Mutating a minibinder against an NAD(P)-dependent oxidoreductase

How does a small protein grip a surface made mostly of loops? This site on an NAD(P)-dependent oxidoreductase from Methylocystaceae mixes charged side chains, greasy patches and exposed backbone. A binder has to cover the greasy parts while replacing the hydrogen bonds that the polar parts would otherwise make with water.

The target sequence: MRVFLTGGSGFLGAEATRLLVEAGHECAVLLRGDIEATRLAPLAARLHAIRGDLFAPESYREALTNFAPDALLHSGWRGVAGAERNDLGQLDNIVATGRLAAAAADAGARVLIGVGSQAEYGLLSGRVAEDAATEPTTLYGVAKLAAGRALLAIAAERGLRAVWGRVFSLYGPGEARLWLVPSLIRAFAAGRSPDLTPCEQIWEFTHVCDAAAALLALLDHEAHGVFNIGSGEPTPLRDAVLLLRDLTAPGVAPGFGRTPYRPDQIMHLEADISRICAATGWRPREPLARGFAETVEWFRSGGGEKIVNHVL

The starting binder, 70 residues long: MDIFLDPKNKPVHRAVLRLILGGPSDDEIDDYLSDGDDASADQEGQNMMAEVRADPKKEAAFQEILKKYL

Folding the sequences together gives this model.
């Protein structure tokens, strides 16, 4: 298929792009800058790099039309970290998604795939299925929910197949420096005892390769609607921290209980993945111990030291 | 509330990222802030402070950032 991607240089998007190219798809990626300065540099000769801005449709509309995609994979989003989550700029992502979906459909796309978030559910606890209430508590969650509904509504109006994949917690090689897993690895490798909550929550960790494979499975099958993308394997966060410690620096004591929980801390994060498994046959294939070992090895090989390079 | 989660403190957040990451451009910071997607993003502020506190030079620079913006 001819696939037009946004966010193709991002953590999830780059892995999805790699898998699409390896599966023989022809991919165009929307980039603000030089592809050689991104995670996609190893694939540059095998991709159509389109210079443009997700928030300026005129910057990409002609190239999108000329590419004539069979499918859109929308992984692009502005503002995931920290202070961005409740910034009013989150609302701009809703309009940007709707305009992109319409432009891709006008260009000939017959499948629209977008990347959502567990944040759309809000502070739900326990195993969360797609029919659960959606009560987001951040502008990020509001915008993700609204963008997904806009994409699905645009597709329905035009008789197109569409998927909104709600991603749960991701990890793996190439994850940005200040996220949980890379930060713990870096602290342990430096012989530092990180200041942690009691880490009593039940959590999940979805390997980025498994999440990317889920997006491909949704593309390859007659899937339509909202699908959770997660590990489906609840893990005590304390056990995950100890596993990372044992793989990195067994002699370092984690600082459990040195930091209080936030008042709004999710104490049980778990995706029900039954819907995607039934629709596509996709299952997560990366056991946590192996995925963490791979991530530690990526760090030791110098992957985590190139902060200013492609990972940023 | 964590100072890095308050939208009013975006200039502080960006200045601390510049301090930790070794002076990246504004576009590189924007790419960083839009990278990744999961429930662990709330931990970023605590991880930023761990990086600052591990280096006395960074701790001193962080106090100057606070004086400038807060």
């Amino acid at each position: 298929m001819r696939v037009f991607l946004t966010g193709g240089s991002g953590f999830l998007g780059a892995e999805a792009t790699r898998l699409l190219v390896e599966a023989g798809h022809e991919c165009a990626v929307l980039l603000r800058g030089d592809i050689e300065a991104t995670r996609l540099a190893p694939l540059a000769a095998r991709l159509h790099a389109i210079r443009g801005d997700l928030f300026a449709p005129e910057s990409y509309r002609e190239a999108l039309t000329n590419f004539a995609p069979d499918a859109l994979l929308h992984s692009g989003w502005r503002g995931v970290a920290g202070a961005e989550r409740n910034d009013l700029g989150q609302l701009d992502n809703i309009v940007a998604t709707g305009r992109l979906a319409a432009a891709a459909a006008d260009a000939g796309a017959r499948v629209l795939i977008g990347v959502g978030s567990q944040a759309e559910y809000g502070l739900l606890s326990g195993r969360v299925a797609e029919d659960a209430a959606t009560e987001p508590t951040t502008l990020y969650g509001v915008a993700k929910l609204a963008a997904g509904r806009a994409l699905l509504a645009i597709a329905a109006e035009r008789g197109l197949r569409a998927v909104w994949g709600r991603v749960f917690s991701l990890y793996g090689p190439g994850e940005a420096r200040l996220w949980l897993v890379p930060s713990l690895i870096r602290a342990f490798a430096a012989g530092r005892s990180p200041d942690l909550t009691p880490c009593e929550q039940i959590w999940e960790f979805t390997h980025v390769c498994d999440a990317a494979a889920a997006l491909l499975a949704l593309l390859d099958h007659e899937a339509h609607g909202v699908f959770n993308i997660g590990s489906g394997e609840p893990t005590p966060l304390r056990d995950a921290v100890l596993l990372l410690r044992d793989l990195t620096a067994p002699g370092v004591a984690p600082g459990f209980g040195r930091t209080p929980y936030r008042p709004d801390q999710i104490m049980h994060l778990e995706a029900d993945i039954s819907r995607i498994c039934a629709a596509t046959g996709w299952r997560p294939r990366e056991p946590l111990a192996r995925g963490f070992a791979e991530t530690v090895e990526w760090f030791r090989s110098g992957g985590g030291e190139k902060i200013v390079n492609h990972v940023l | 509330m964590d100072i890095f989660l308050d939208p009013k403190n975006k200039p502080v957040h960006r200045a601390v990222l510049r301090l930790i990451l070794g002076g990246p451009s504004d576009d590189e910071i924007d790419d960083y802030l839009s990278d990744g997607d999961d429930a662990s993003a709330d931990q970023e502020g605590q991880n930023m402070m761990a990086e600052v506190r591990a280096d006395p030079k960074k701790e001193a620079a962080f106090q100057e950032i606070l004086k400038k913006y807060l």

All structures and outcomes here come from computation, and none has been checked by experiment. Each round mutates the running best, which at first is the starting binder.

Round 1. True or false: Asp31Tyr + Asp37Trp is predicted to favor binding. The binder's Asp31, in helix 2, forms a salt bridge with target Arg32, while its loop residue Asp37 only grazes target residues including Val80 and Tyr140. Result: False; it is predicted to disfavor binding strongly. The variant has no reliable bound position. Losing the salt bridge or forcing a large ring into the loop could each be responsible.

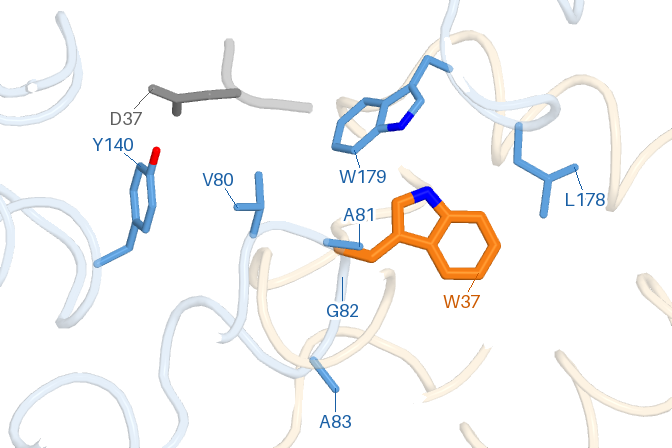
Asp37Trp laid onto the earlier pose near target Val80, Tyr140 and Trp179, with the old side chain gray, the new one orange and target residues blue. These views use one predicted model apiece and draw its polar contacts as dashes; the text follows the consensus of the predictions, so the two can differ.

Round 2. Should Phe4Gln + Ala41Leu + Glu44Ser be expected to bind worse than the running best? In the binder's loops, Phe4 makes a backbone hydrogen bond with target Ala83, and Ala41 rests on target Trp179. Glu44, in helix 3, hydrogen-bonds to the backbone of target Gly82. Result: Yes, far worse in the prediction. No convincing complex emerges. Leucine may crowd the loop, or serine may be too short to replace glutamate, but the effects cannot be separated.

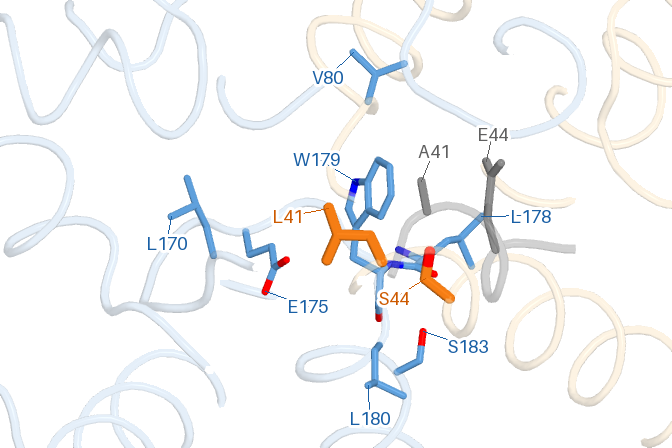
Glu44Ser and Ala41Leu laid onto the earlier pose near target Val80, Leu178 and Trp179.

Round 3. For predicted binding, is Glu28Asp + Glu44Asp + Ala54Leu an upgrade or a downgrade? Glu28, in helix 2, brushes target Leu312. In helix 3, Glu44 bonds to the backbone of target Gly82 and Ala54 lies against target Arg192. Result: A downgrade. The binder's placement becomes uncertain. The charges are unchanged, so the shorter reach of aspartate or the bulk of leucine is a plausible cause.

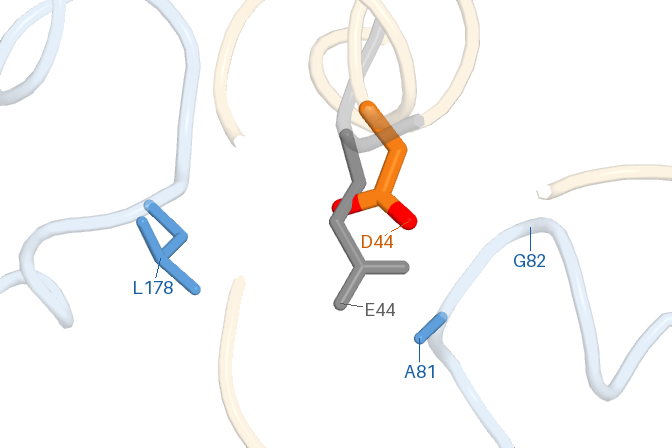
Glu44Asp with target Ala81, Gly82 and Leu178.

Round 4. Does Pro7Gln + Ala39Ile + Glu44Tyr bring stronger predicted binding? The binder's loop residues Pro7 and Ala39 touch target Asn86 and Trp203, respectively, and Glu44 bonds to target Gly82. Result: No; computed binding roughly matches the running best, which stays. Gln7 meets target Asn86 and Asp87, Ile39 touches target Trp179, and Tyr44 covers target Ala81 and Gly82. These gains may be offset elsewhere, as Asp38 loses its backbone bond to target Arg85 and Ala41 leaves target Trp179.

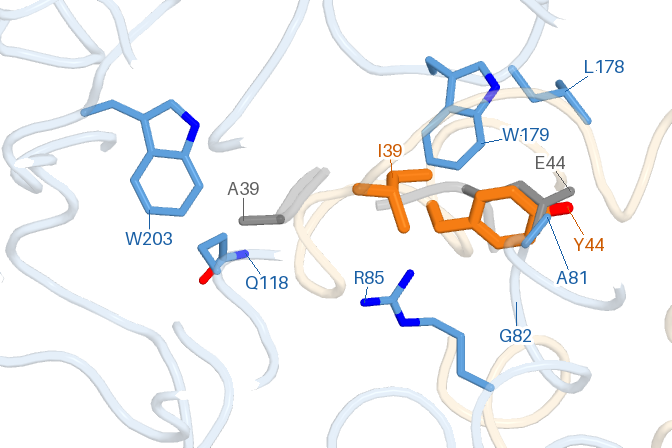
Ala39Ile and Glu44Tyr with target Ala81, Gly82, Trp179 and Trp203.

Round 5. True or false: Leu33Arg + Gly36Asp + Asp37Lys would favor modelled binding. Leu33, in helix 2, pairs its backbone with target Val80 and Ala81 and leans on target Glu84. In the following loop, Gly36 lightly touches target Phe11, Val80 and Trp179, and Asp37 skims the target around Tyr140. Result: False; modelled binding suffers badly. The variant cannot be placed with confidence. Glycine permits turns that other residues resist, so this stretch may lack the flexibility or room for the new charged side chains.

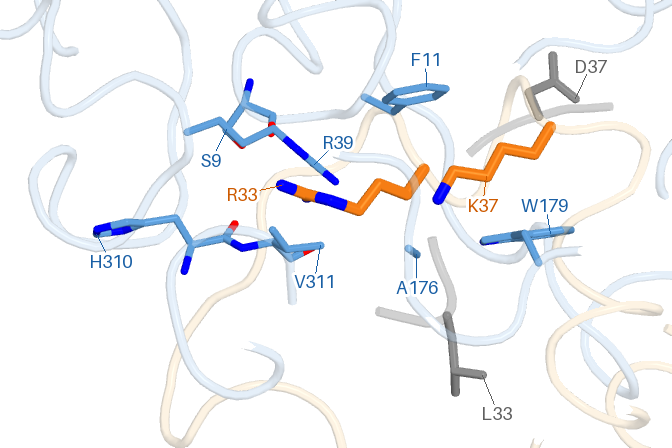
Leu33Arg and Asp37Lys laid onto the earlier pose near target Phe11, Arg39 and Trp179.

Round 6. Is Phe4His + Asp31Trp + Tyr32Arg expected to bind worse than the running best? Phe4 bonds through its backbone to target Ala83, and Asp31 pairs with target Arg32. Tyr32, in helix 2, sits against target Ala176 and Leu178 and hydrogen-bonds to the latter's backbone. Result: Yes, it is predicted to be far worse. There is no trustworthy complex to inspect. Removing an acid and adding an arginine probably suits this arginine-rich surface poorly, though no single mutation can be blamed.

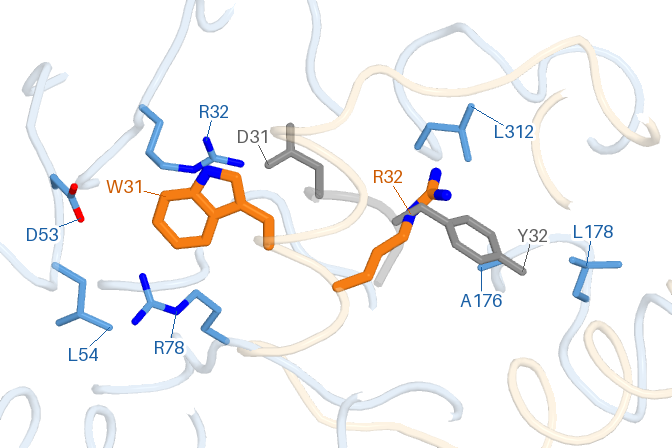
Tyr32Arg and Asp31Trp laid onto the earlier pose near target Arg32, Arg78, Ala176 and Leu178.

Round 7. Is Asp35Val a predicted upgrade or downgrade? Asp35, in helix 2, forms a salt bridge with target Arg39 and a hydrogen bond to the backbone of target Phe11. Result: Neither; a sideways move, and it is not kept. Val35 makes only faint contact with target Val80 and Leu170, and the binder shifts. Leu33 loses its backbone pairing, but His13, Arg14 and Ile20 pick up target Ala81, Glu84 and Arg177, respectively, which may compensate.

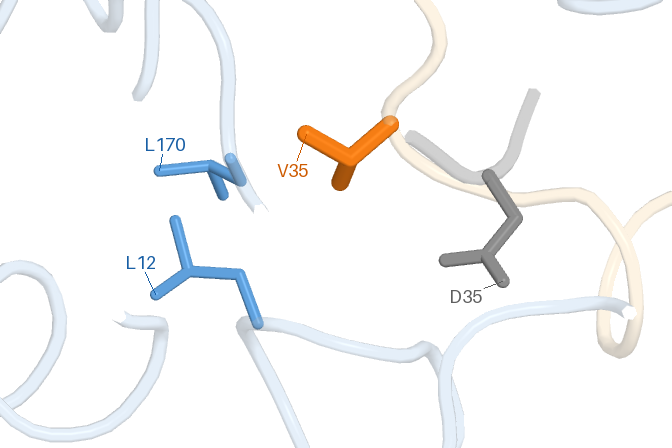
Asp35Val near target Leu12 and Leu170, with the old binder laid onto the new pose.

Round 8. Does Leu5Glu bring stronger computed binding? Leu5, in the binder's opening loop, rests on target Gly82. Result: Yes, stronger binding is predicted, and Leu5Glu joins the running best. Glu5 keeps that contact and adds a salt bridge with target Arg85. Glutamate offers both a short carbon stem for packing and a charged tip, which apparently outweighs the loss of the binder's Asp38 backbone bond to the same arginine.

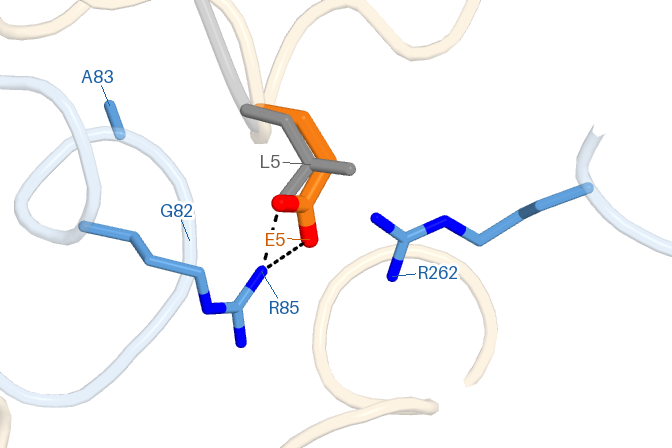
Leu5Glu with target Gly82, Ala83, Arg85 and Arg262.

Round 9. True or false: Leu21Phe + Ser40Asn is predicted to favor binding. Leu21, in helix 1, touches target Arg177 and Leu312. Loop residue Ser40 hydrogen-bonds to target Ser169 and the backbones of Leu170 and Leu180, and lies against target Trp179. Result: True, and both mutations carry forward. Phe21 spreads across target Arg177, Leu178, Lys306 and Ile307. Asn40 keeps serine's hydrogen bonds, adds another to target Trp203 and nestles against target Leu180. The longer amide, the broader ring or both may outweigh losses such as the salt bridge from Asp42 to target Arg262.

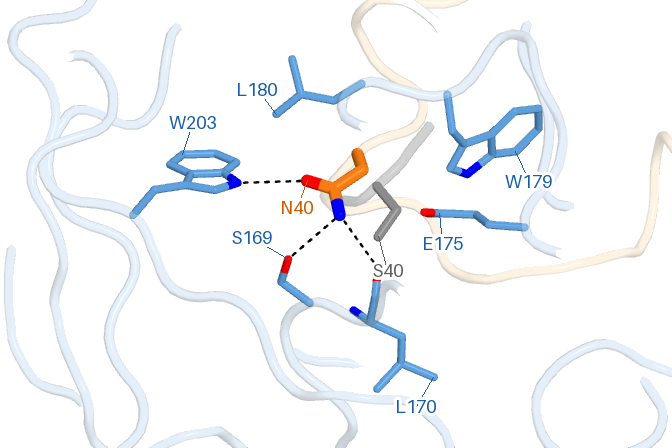
Ser40Asn with target Ser169, Leu170, Leu180 and Trp203.

Round 10. Should Tyr32Phe be expected to bind worse? In the running best, the binder's Tyr32 sits among target Ala176, Trp179 and Ile307. Result: Yes, predicted binding is worse, so tyrosine stays. Phe32 keeps target Ala176 and Ile307, trades Trp179 for Val311, and bonds through its backbone to target Arg39. Elsewhere, hydrogen bonds to target Arg177 and Gln118 disappear. Only a hydroxyl is removed, and since Tyr32 bonds to target backbone in the starting design, that group may help seat helix 2.

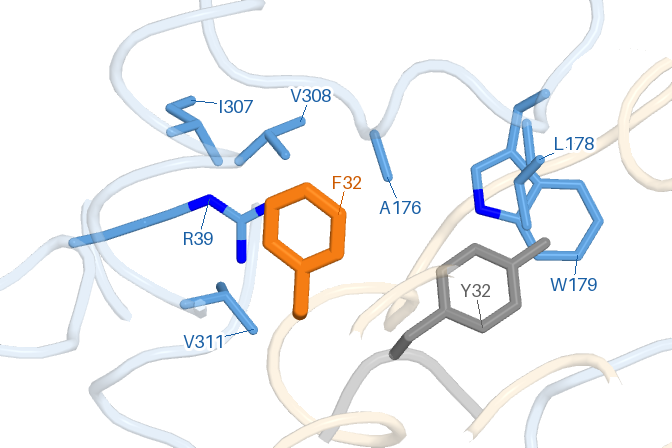
Tyr32Phe with target Arg39, Ala176, Trp179, Ile307 and Val311.

Round 11. For modelled binding, is Asp35Phe + Ala41Ile an upgrade or a downgrade? The binder's Asp35 engages target Gly10, Phe11 and Arg39, while its Ala41 rests on target Trp179. Result: A large downgrade. Phe35 finds the greasy target residues Leu12, Val115, Val167 and Leu170, but Ile41 hardly reaches target Arg262 and Gln265. The binder shifts, and its opening loop loses contacts with target Ala83, Asn86 and Asp87. The added bulk probably fits only at the expense of other parts of the interface.

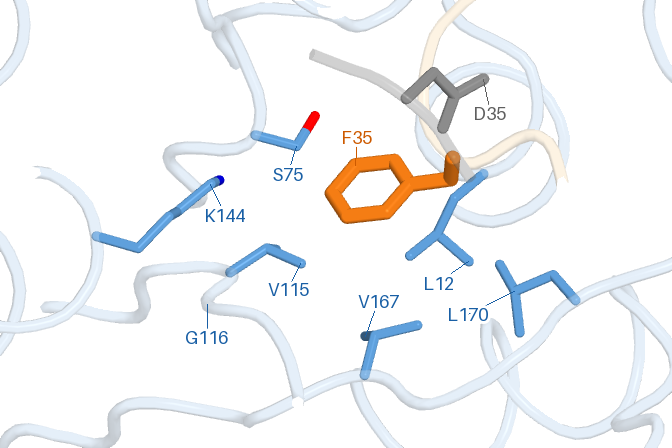
Asp35Phe near target Leu12, Val115, Val167 and Leu170, with the old binder laid onto the new pose.

Round 12. Does Phe21Leu + Pro24Ala + Glu44Phe strengthen predicted binding? Phe21 covers the target patch around Arg177 and Ile307, and loop residue Pro24 also touches target Ile307. Glu44 bonds to target Gly82 and lies along target Leu178 and Trp179. Result: Yes, and this becomes the running best. The restored Leu21 only brushes target Arg177 and Leu312, and Ala24 has no lasting contact. Phe44 settles against target Ala81, Leu178 and Trp179, while His13 gains a hydrogen bond to the backbone of target Ala83. A ring on that greasy patch is an appealing explanation, but Glu44Phe is not tested alone.

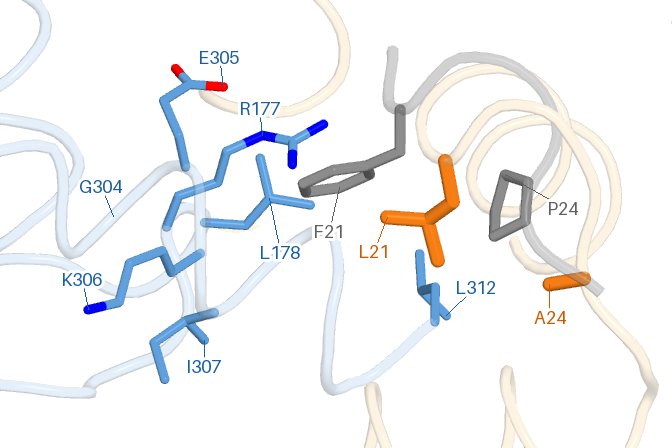
Phe21Leu and Pro24Ala with target Arg177, Leu178, Ile307 and Leu312.

Round 13. True or false: Ala24Trp would favor computed binding. The binder's Ala24 sits in a loop without a consistent partner on the target. Result: False; computed binding falls sharply. Trp24 reaches target Val308 and Leu312, so the contacts do not explain the loss. The large ring might strain the loop.

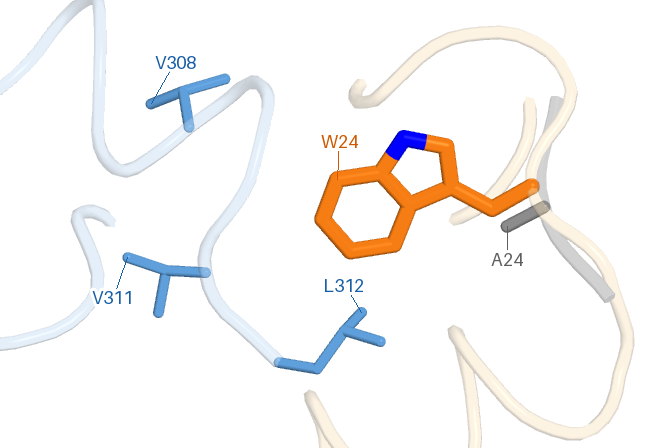
Ala24Trp with target Val308, Val311 and Leu312.

Round 14. Is His13Met + Met48Trp expected to bind worse than the running best? His13, in helix 1, touches target Gly82 and Ala83 and hydrogen-bonds to the latter's backbone. Met48, in helix 3, just reaches target Leu178. Result: Yes, far worse in the prediction. Met13 lies along target Gly82, Ala83 and Glu84 without the hydrogen bond, and Trp48 presses on target Leu178. The binder's Asp27 loses its backbone bond to target Arg32, and its Asp30 swaps a salt bridge with that arginine for a position near the like-charged target Glu84. The extra packing probably cannot repay these polar losses.

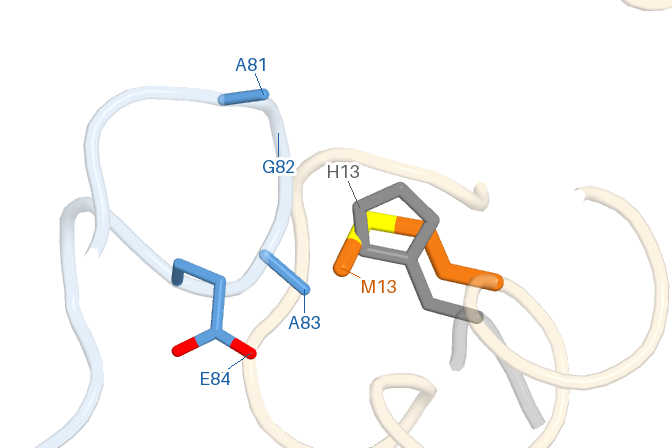
His13Met with target Ala81, Gly82, Ala83 and Glu84.

The best design overall comes from round 12. It carries Leu5Glu + Pro24Ala + Ser40Asn + Glu44Phe, has a confidently modelled interface, and is predicted to bind far better than the start.

Its sequence: MDIFEDPKNKPVHRAVLRLILGGASDDEIDDYLSDGDDANADQFGQNMMAEVRADPKKEAAFQEILKKYL

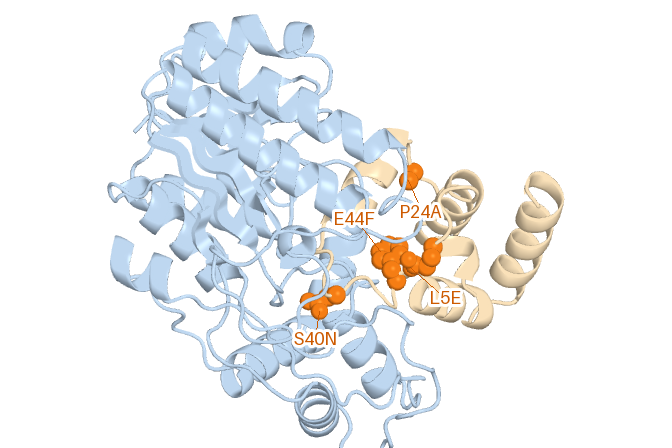
The whole final complex, with the target pale blue, the binder pale orange and the side chains that differ from the start as orange spheres.

What does this target want? The predictions favor acids facing its arginines. The clearest case is the binder's Glu5 against target Arg85, the only gain traced to a single mutation. In the final model, the binder's Asp27, Asp30 and Asp31 also gather at target Arg32, and its Glu51 pairs with target Arg177 and Arg186. Asp35 meets target Arg39, although valine there fares about as well in a shifted pose.

The favored design also combines rings with hydrogen bonds. The binder's Tyr32 and Phe44 cover target Leu178 and Trp179, with tyrosine preferred to phenylalanine at position 32. Its His13, Leu33 backbone and Asn40 bond to exposed target backbone. Support for Asn40 and Phe44 is less direct, since each arrives with other mutations.

The predictions argue against tryptophan at binder position 24. More tentatively, because the mutations come in groups, they discourage larger side chains at positions 36, 37 and 41, aromatic replacements for Asp31 or Asp35, and extra packing that costs established polar contacts.